# Fitting a minibinder to a DUF2007 domain-containing protein

A tryptophan lodged in a cysteine-bearing loop was the most distinctive residue of the site studied here, on a DUF2007 domain-containing protein from Pseudomonadota. The binder was an 87-residue helical miniprotein.

Target sequence: MKKLYSSDDHVELQLLKSKLAEEGIICFLKNEAPPAAGEIPPVMAQPELWVIEDQDYAKAMTILQSEMKRLREPRTAWRCPQCGERLEGQFDVCWKCGHSRT

Starting binder sequence: SRREFMRFLREAKRSLDRAFRDLDELLESGRVSRRKYRRMRREMEEIREALEDILAAGGEDLPRLERQFRRISDKLLYVLGFIKRLQ

Structure prediction before any mutation:
């Protein structure tokens, strides 16, 4: 097993795990703490995403890096050809009418 | 299961609520322009509305609820990642 990624956001990790699963890569979350019942949290390790099969690491890392690059790089703003709304480059789908850029 | 899916949706809503506060802080610190702030806020409000609608329709079939969530899941991932990049 090898570590791919860590994040403070459990939802982000679940979404990334789902994208890797679409490519046939089996992952699990480590240090995934269940909701604590009203306690003052101790210093805790960040939740982590791990591949089970070492042979999948390179492919999984490539997919993860592509997703992170896509999410983090500035992209050209665009105008939806269907409804005319102007959209930030990071969005591939028009929020108003649902039209996909690609 | 449906119960686990609804729990995940509530977690996603809490993550989005935190992202709203983080976006406000980015505007106040000058790390995002007013124009980008307004666009991001509009996208996030649309996602929040969709999440609230799915949570309110908790009596529907799990496949229908999952399909409704899938329409916004990529936008949610983009928003969460974008906010963290600017922090």
């Amino acid at each position: 097993m090898k570590k791919l990624y860590s994040s403070d956001d459990h939802v982000e990790l679940q979404l990334l795990k789902s994208k890797l699963a679409e490519e046939g890569i089996i992952c699990f979350l480590k240090n995934e703490a269940p909701p604590a019942a009203g306690e003052i949290p101790p210093v805790m390790a960040q939740p982590e995403l791990w591949v089970i099969e070492d042979q999948d690491y390179a492919k999984a890392m490539t997919i993860l890096q592509s997703e992170m690059k896509r999410l983090r790089e500035p992209r050209t703003a665009w105008r939806c050809p269907q409804c005319g709304e102007r959209l930030e480059g990071q969005f591939d789908v028009c929020w108003k009418c649902g039209h996909s850029r690609t | 299961s449906r119960r686990e899916f609804m729990r995940f949706l509530r977690e996603a809503k809490r993550s989005l609520d935190r992202a709203f506060r983080d976006l406000d802080e980015l505007l106040e610190s000058g790390r995002v322009s007013r124009r980008k702030y307004r666009r991001m806020r509009r996208e996030m409000e649309e996602i929040r509305e969709a999440l609230e609608d799915i949570l309110a329709a908790g009596g529907e079939d799990l496949p229908r609820l999952e399909r409704q969530f899938r329409r916004i899941s990529d936008k949610l991932l983009y928003v969460l990642g974008f906010i963290k990049r600017l922090q």

All structures and effects on binding were predicted by computer, and none was measured.

At the outset, binder helices 1 and 3 met the target helix bearing Val11 and Leu15, while helices 2 and 3 reached the target's Phe91 and Trp95. Each design made one replacement in the best design so far and was compared with it.

## 1. Binder position 46, helix 2

Engineered into the starting design, glutamate 46 to tyrosine loosened predicted binding. The glutamate had rested against the target's Trp95. The variant could not be placed reliably, so contacts offered no explanation.

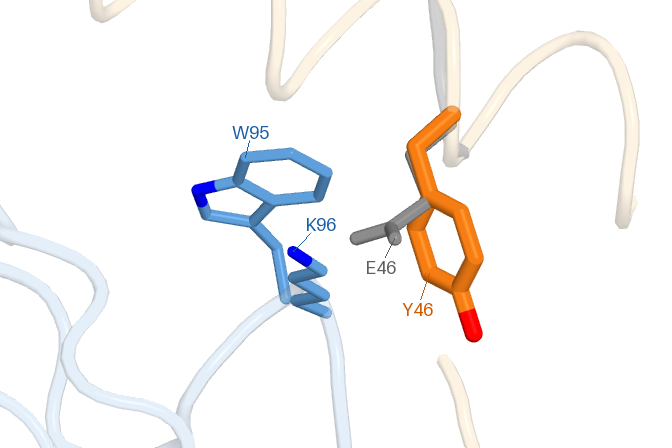
Glutamate 46 to tyrosine near Trp95 and Lys96, with the old side chain gray, the new one orange and target residues blue. Each close-up shows one of several predicted models, with close polar atoms joined by dashes; the description keeps to bonds found in a majority of the models.

## 2. Binder position 81, helix 3

The glycine 81 to leucine variant was expected to bind more tightly. Glycine had only grazed the target's Glu12, whereas leucine packed against both Glu12 and Met68. Filling empty space probably outweighed the loss of binder Leu80's contact with target Val11. The replacement was kept.

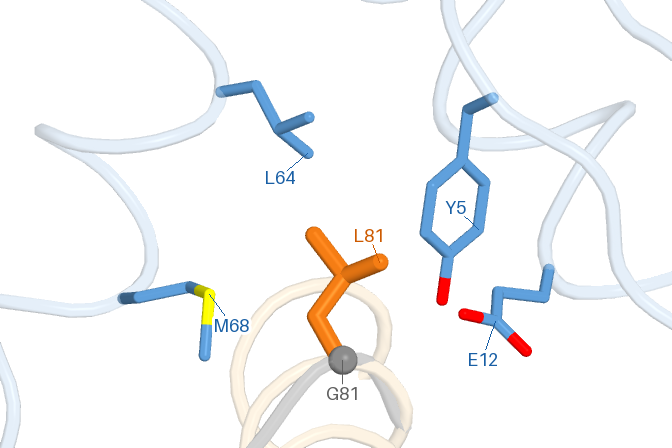
Glycine 81 to leucine, with target Tyr5, Glu12, Leu64 and Met68.

## 3. Binder position 12, helix 1

Changing alanine 12 to lysine severely undermined the modelled interaction. Alanine had just brushed the target's Val11, perhaps leaving no room for a long side chain, although the variant's placement was too uncertain to confirm this.

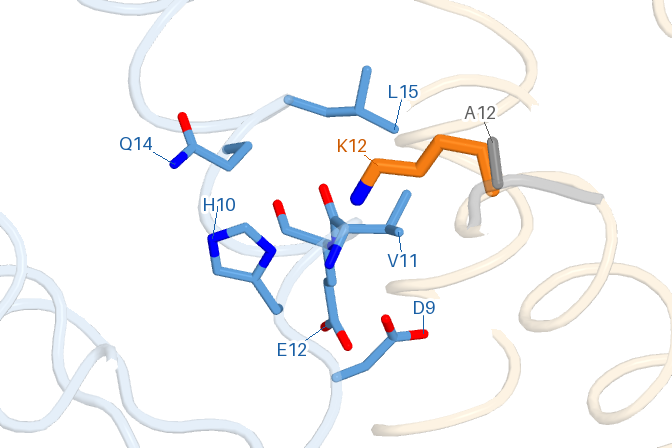
Alanine 12 to lysine, with target residues including Val11 and Leu15.

## 4. Binder position 71, helix 3

Per the model, arginine 71 to phenylalanine probably did not alter affinity. Both side chains lay against the target's Trp95, as either a guanidinium group or an aromatic ring can. Binder Phe82 also gained a contact with target Leu71, but arginine stayed.

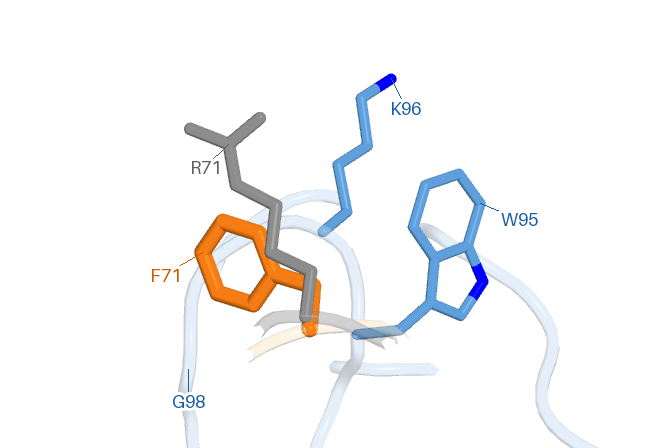
Arginine 71 to phenylalanine, with target Trp95, Lys96 and Gly98.

## 5. Binder position 75, helix 3

With lysine 75 changed to arginine, the binder was predicted to bind as before. Lysine had leaned on the target's Phe91, while arginine found no lasting partner, suggesting that this contact mattered little. Lysine was retained.

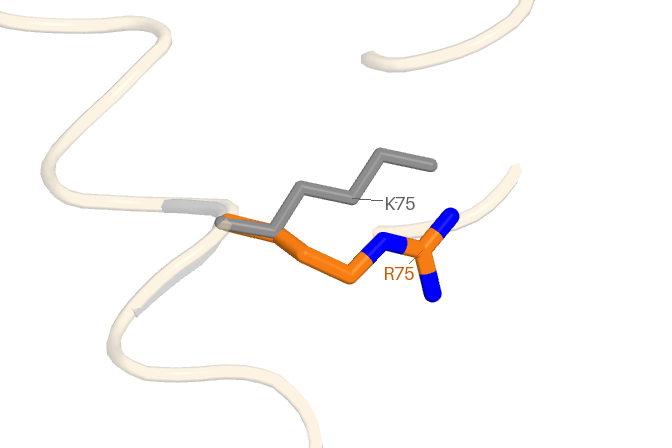
Lysine 75 to arginine, with no target residue close enough to draw.

## 6. Binder position 8, helix 1

The computed outcome of phenylalanine 8 to isoleucine was a loss of binding. The ring had covered the target's Val11, Gln14 and Leu15. A smaller, branched side chain may not span that patch, though the variant gave no dependable pose.

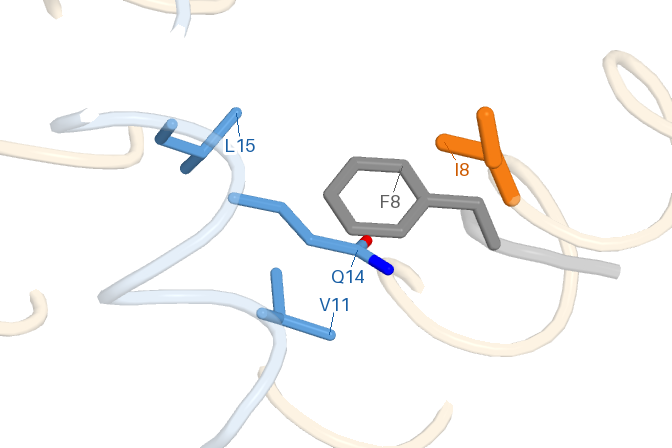
Phenylalanine 8 to isoleucine, with target Val11, Gln14 and Leu15.

## 7. Binder position 75, helix 3

Introduced into the best design so far, lysine 75 to phenylalanine preserved predicted binding. The ring kept lysine's contact with target Phe91 and added Gln90. This position appeared indifferent to both charge and extra packing, and lysine remained.

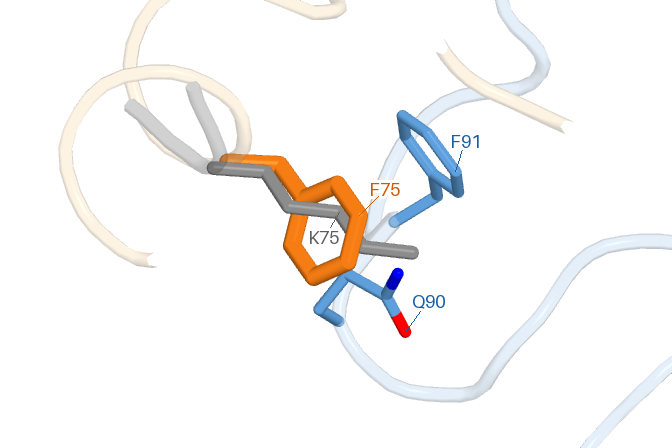
Lysine 75 to phenylalanine, with target Gln90 and Phe91.

## 8. Binder position 46, helix 2

The glutamate 46 to glutamine variant was expected to bind far more tightly. In the best design so far, glutamate had no stable contact. Glutamine packed against the target's Trp95 and hydrogen-bonded to it, and binder Glu49 joined the packing. A neutral amide able to donate hydrogen bonds plausibly suited this loop, with its nearby glutamates, better than a carboxylate. Glutamine was carried forward.

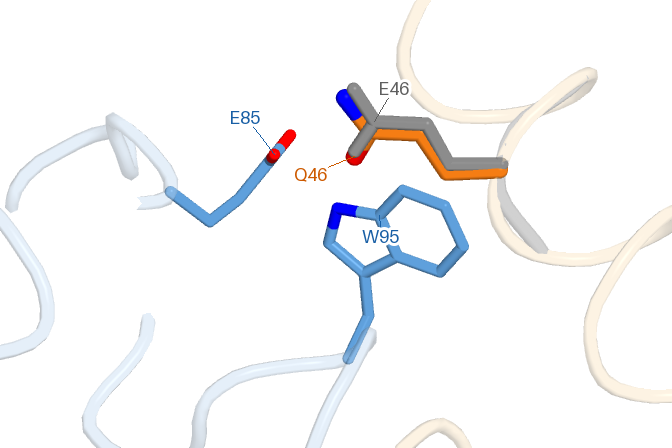
Glutamate 46 to glutamine, with target Glu85 and Trp95.

## 9. Binder position 78, helix 3

Changing tyrosine 78 to alanine left the modelled interaction essentially undisturbed. Alanine still touched the target's Arg70 and Leu71 but gave up Phe91 and Gln90, including a hydrogen bond to the latter. Helix 2 gained contacts with target Pro74, Glu88 and Gln90, while binder Gln46 lost Trp95. Gains and losses may have cancelled, and tyrosine stayed.

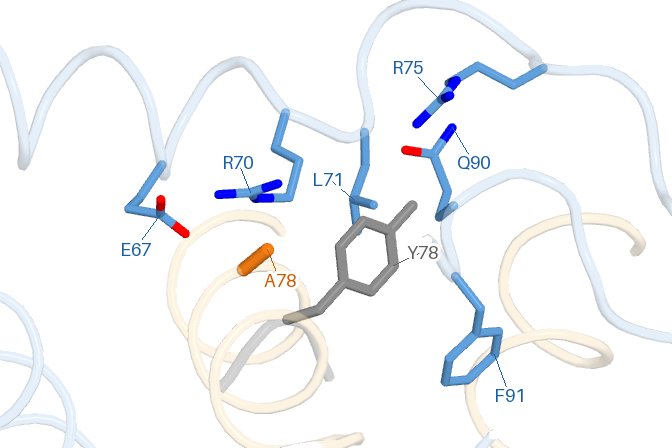
Tyrosine 78 to alanine, with target residues including Arg70, Leu71, Gln90 and Phe91.

## 10. Binder position 43, helix 2

Per the model, glutamate 43 to leucine probably boosted affinity. Both residues packed against the target's Glu88 and Phe91, but glutamate had set one negative charge beside another. Leucine removed that pairing and presumably gave Phe91 a better, nonpolar neighbor. It was kept, although binder Gln46 lost its hydrogen bond to Trp95.

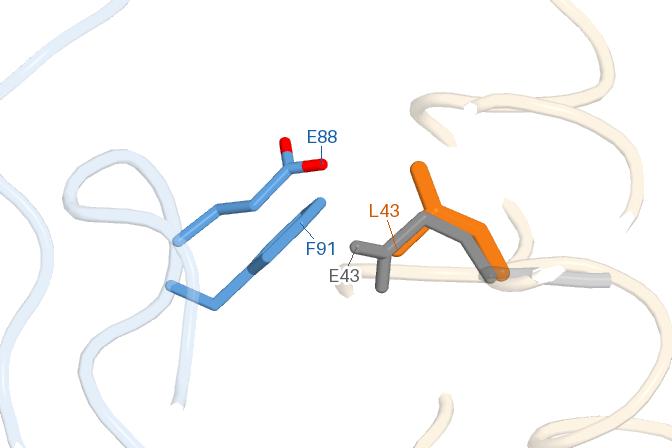
Glutamate 43 to leucine, with target Glu88 and Phe91.

## 11. Binder position 77, helix 3

Once leucine 77 became isoleucine, the binder was predicted to bind far more loosely. Both isomers touched the target's Leu15 and Leu16, so the contacts did not explain the drop. Branching next to the backbone may have spoiled a close helical fit.

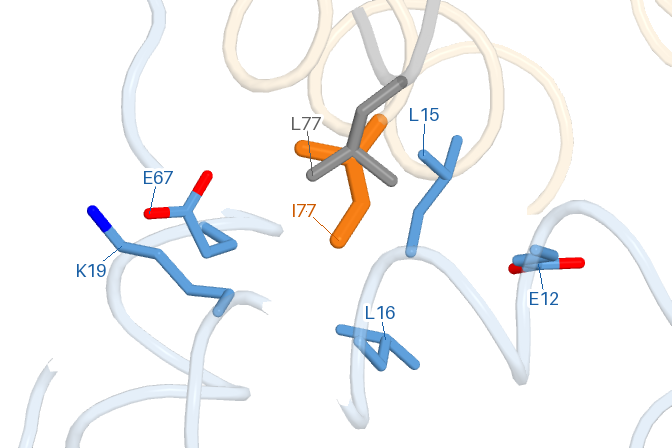
Leucine 77 to isoleucine, with target residues including Leu15 and Leu16.

## 12. Binder position 78, helix 3

The computed outcome of tyrosine 78 to alanine, now alongside Leu43, was a gain in binding. Alanine again kept target Arg70 and Leu71 while releasing Gln90 and Phe91. This time binder Met40, Leu43 and Val79 closed around target Leu71, although binder Asp74 lost its salt bridge to Arg70. Removing the ring apparently paid off once Leu43 could help form a hydrophobic cluster. Alanine was carried forward.

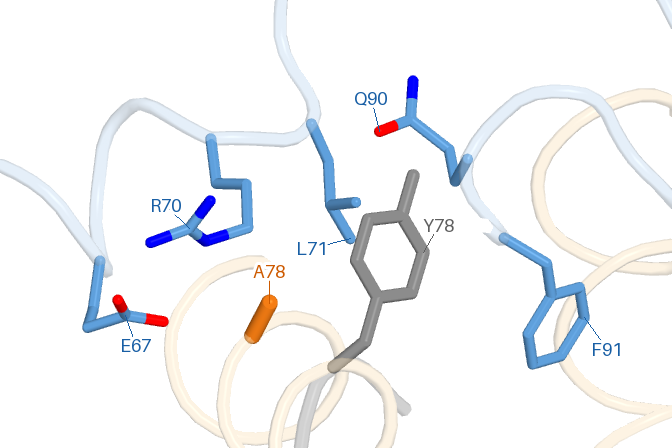
Tyrosine 78 to alanine, with target Glu67, Arg70, Leu71, Gln90 and Phe91.

## 13. Binder position 46, helix 2

Engineered into the best design so far, glutamine 46 to phenylalanine loosened predicted binding. By now glutamine hydrogen-bonded to the target backbone at Arg86 and Glu88 and packed against Leu87, Glu88, Phe91 and Trp95. Phenylalanine, which has no polar group, kept only the two aromatic contacts. A new salt bridge from binder Lys75 to target Asp92 evidently did not compensate.

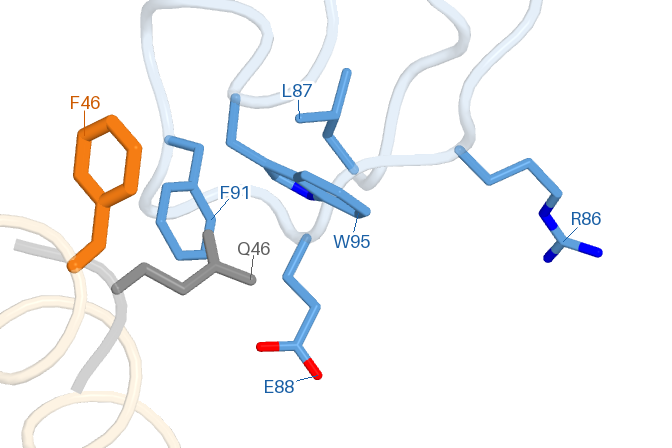
Glutamine 46 to phenylalanine, with target Arg86, Leu87, Glu88, Phe91 and Trp95.

## 14. Binder position 11, helix 1

The glutamate 11 to methionine variant was expected to bind just as tightly. Glutamate had skimmed the target's His10 and Val11, and methionine settled against His10. That contact was probably too peripheral to matter, and glutamate was retained.

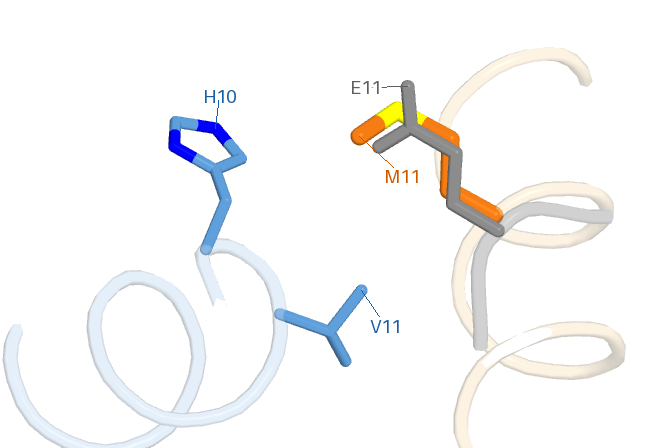
Glutamate 11 to methionine, with target His10 and Val11.

## 15. Binder position 12, helix 1

Changing alanine 12 to glutamine greatly weakened the modelled interaction. Alanine's light touch on target Val11 gave way to a complex with no trustworthy pose. Since neutral glutamine fared like lysine, size seemed a likelier cause than charge.

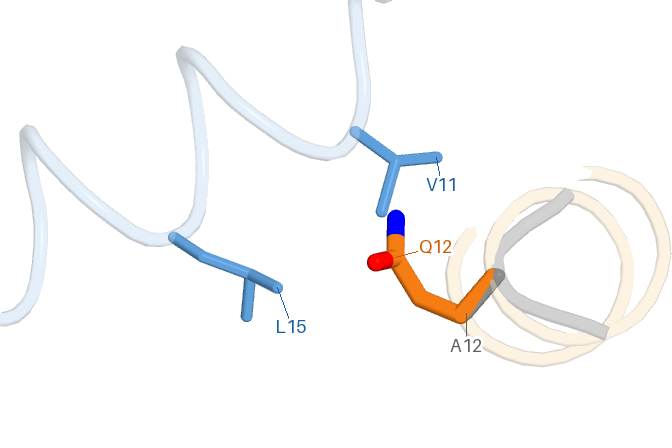
Alanine 12 to glutamine, with target Val11 and Leu15.

## 16. Binder position 46, helix 2

Per the model, glutamine 46 to lysine probably lowered affinity. Lysine formed a salt bridge with the target's Glu85 and still bonded to the Arg86 backbone, but lost the Glu88 hydrogen bond and the packing against Leu87 and Trp95. Binder Arg42 also lost its salt bridge to Glu88. Charge pairing seemed a poor substitute for the amide's fit.

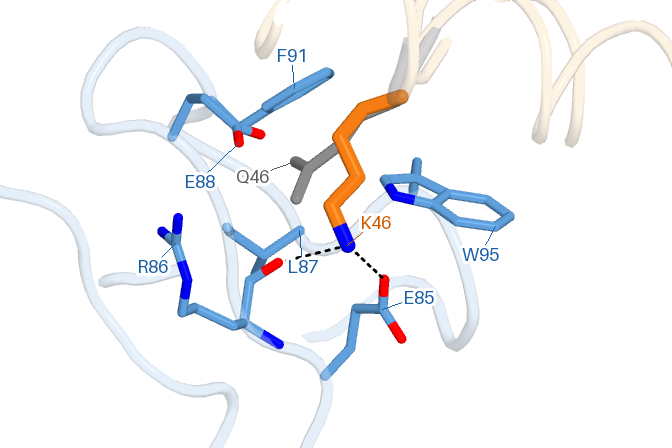
Glutamine 46 to lysine, with target residues including Glu85, Arg86, Glu88 and Trp95.

## 17. Binder position 46, helix 2

With glutamine 46 changed to asparagine, the binder was predicted to bind more loosely. The shorter amide kept both backbone hydrogen bonds but no longer reached the target's Leu87 or Trp95. Although binder Asp53 gained contacts with target Trp95 and Lys96, the result suggested that glutamine's length mattered as well as its amide.

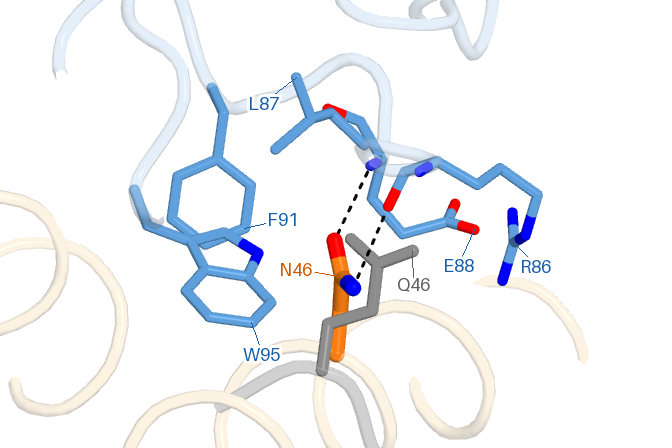
Glutamine 46 to asparagine, with target Arg86, Leu87, Glu88, Phe91 and Trp95.

## 18. Binder position 81, helix 3

The computed outcome of leucine 81 to aspartate was a large loss of binding. Leucine had come to sit among the target's Tyr5, Glu12, Leu64, Glu67 and Met68. The variant's pose was unresolved, but burying a carboxylate among nonpolar groups and two glutamates would likely be costly.

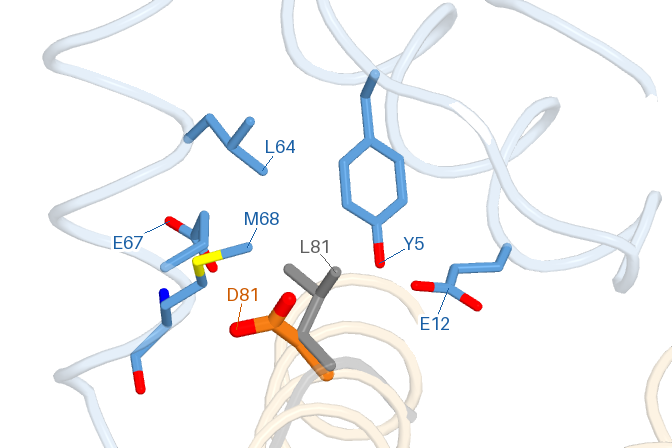
Leucine 81 to aspartate, with target Tyr5, Glu12, Leu64, Glu67 and Met68.

## 19. Binder position 43, helix 2

Introduced into the best design so far, leucine 43 to glutamine sharply loosened predicted binding. Glutamine kept the target's Glu88 and Gln90 but lost leucine's hydrophobic partners, Leu71 and Phe91. Being uncharged was apparently not enough, as the position also called for a nonpolar surface.

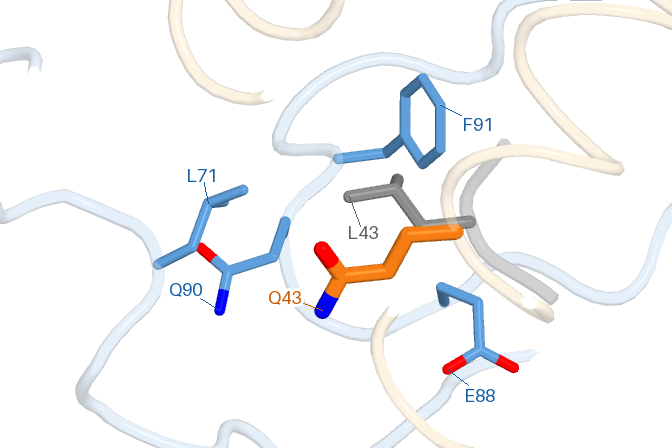
Leucine 43 to glutamine, with target Leu71, Glu88, Gln90 and Phe91.

## What the predictions favored

The best overall was design 12, which combined glycine 81 to leucine, glutamate 46 to glutamine, glutamate 43 to leucine and tyrosine 78 to alanine. Its interface was modelled with confidence, and it was predicted to bind far better than the start.

Final binder sequence: SRREFMRFLREAKRSLDRAFRDLDELLESGRVSRRKYRRMRRLMEQIREALEDILAAGGEDLPRLERQFRRISDKLLAVLLFIKRLQ

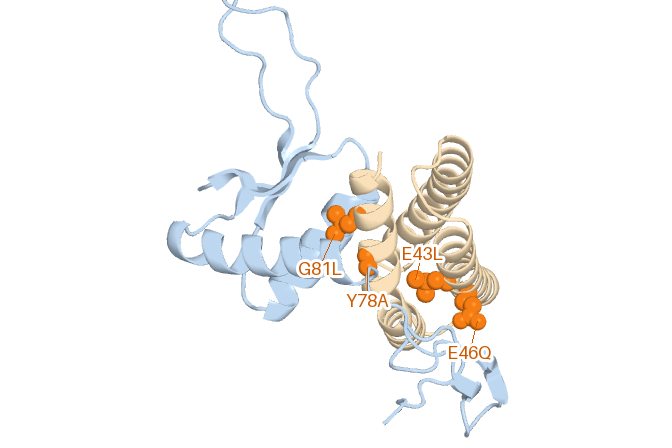
The final complex, with the target pale blue, the binder pale orange and the side chains that differ from the start as orange spheres.

Against the target's helices, the predictions favored well-shaped hydrophobic side chains: binder Phe8 over Val11 and Leu15, Leu77 against Leu15 and Leu16, and Leu81 beside Leu64 and Met68. Against its loops, they favored binder Leu43 between Leu71 and Phe91, with a small Ala78 making room. Binder position 46 did best with glutamine, which both bonded to the target backbone and reached Trp95. Binder positions 11, 71 and 75 tolerated the replacements tried.

The predictions argued against long side chains at binder position 12, isoleucine at 8 or 77, polar residues at 43, an acid at 81, and aromatic, charged or shorter residues at 46.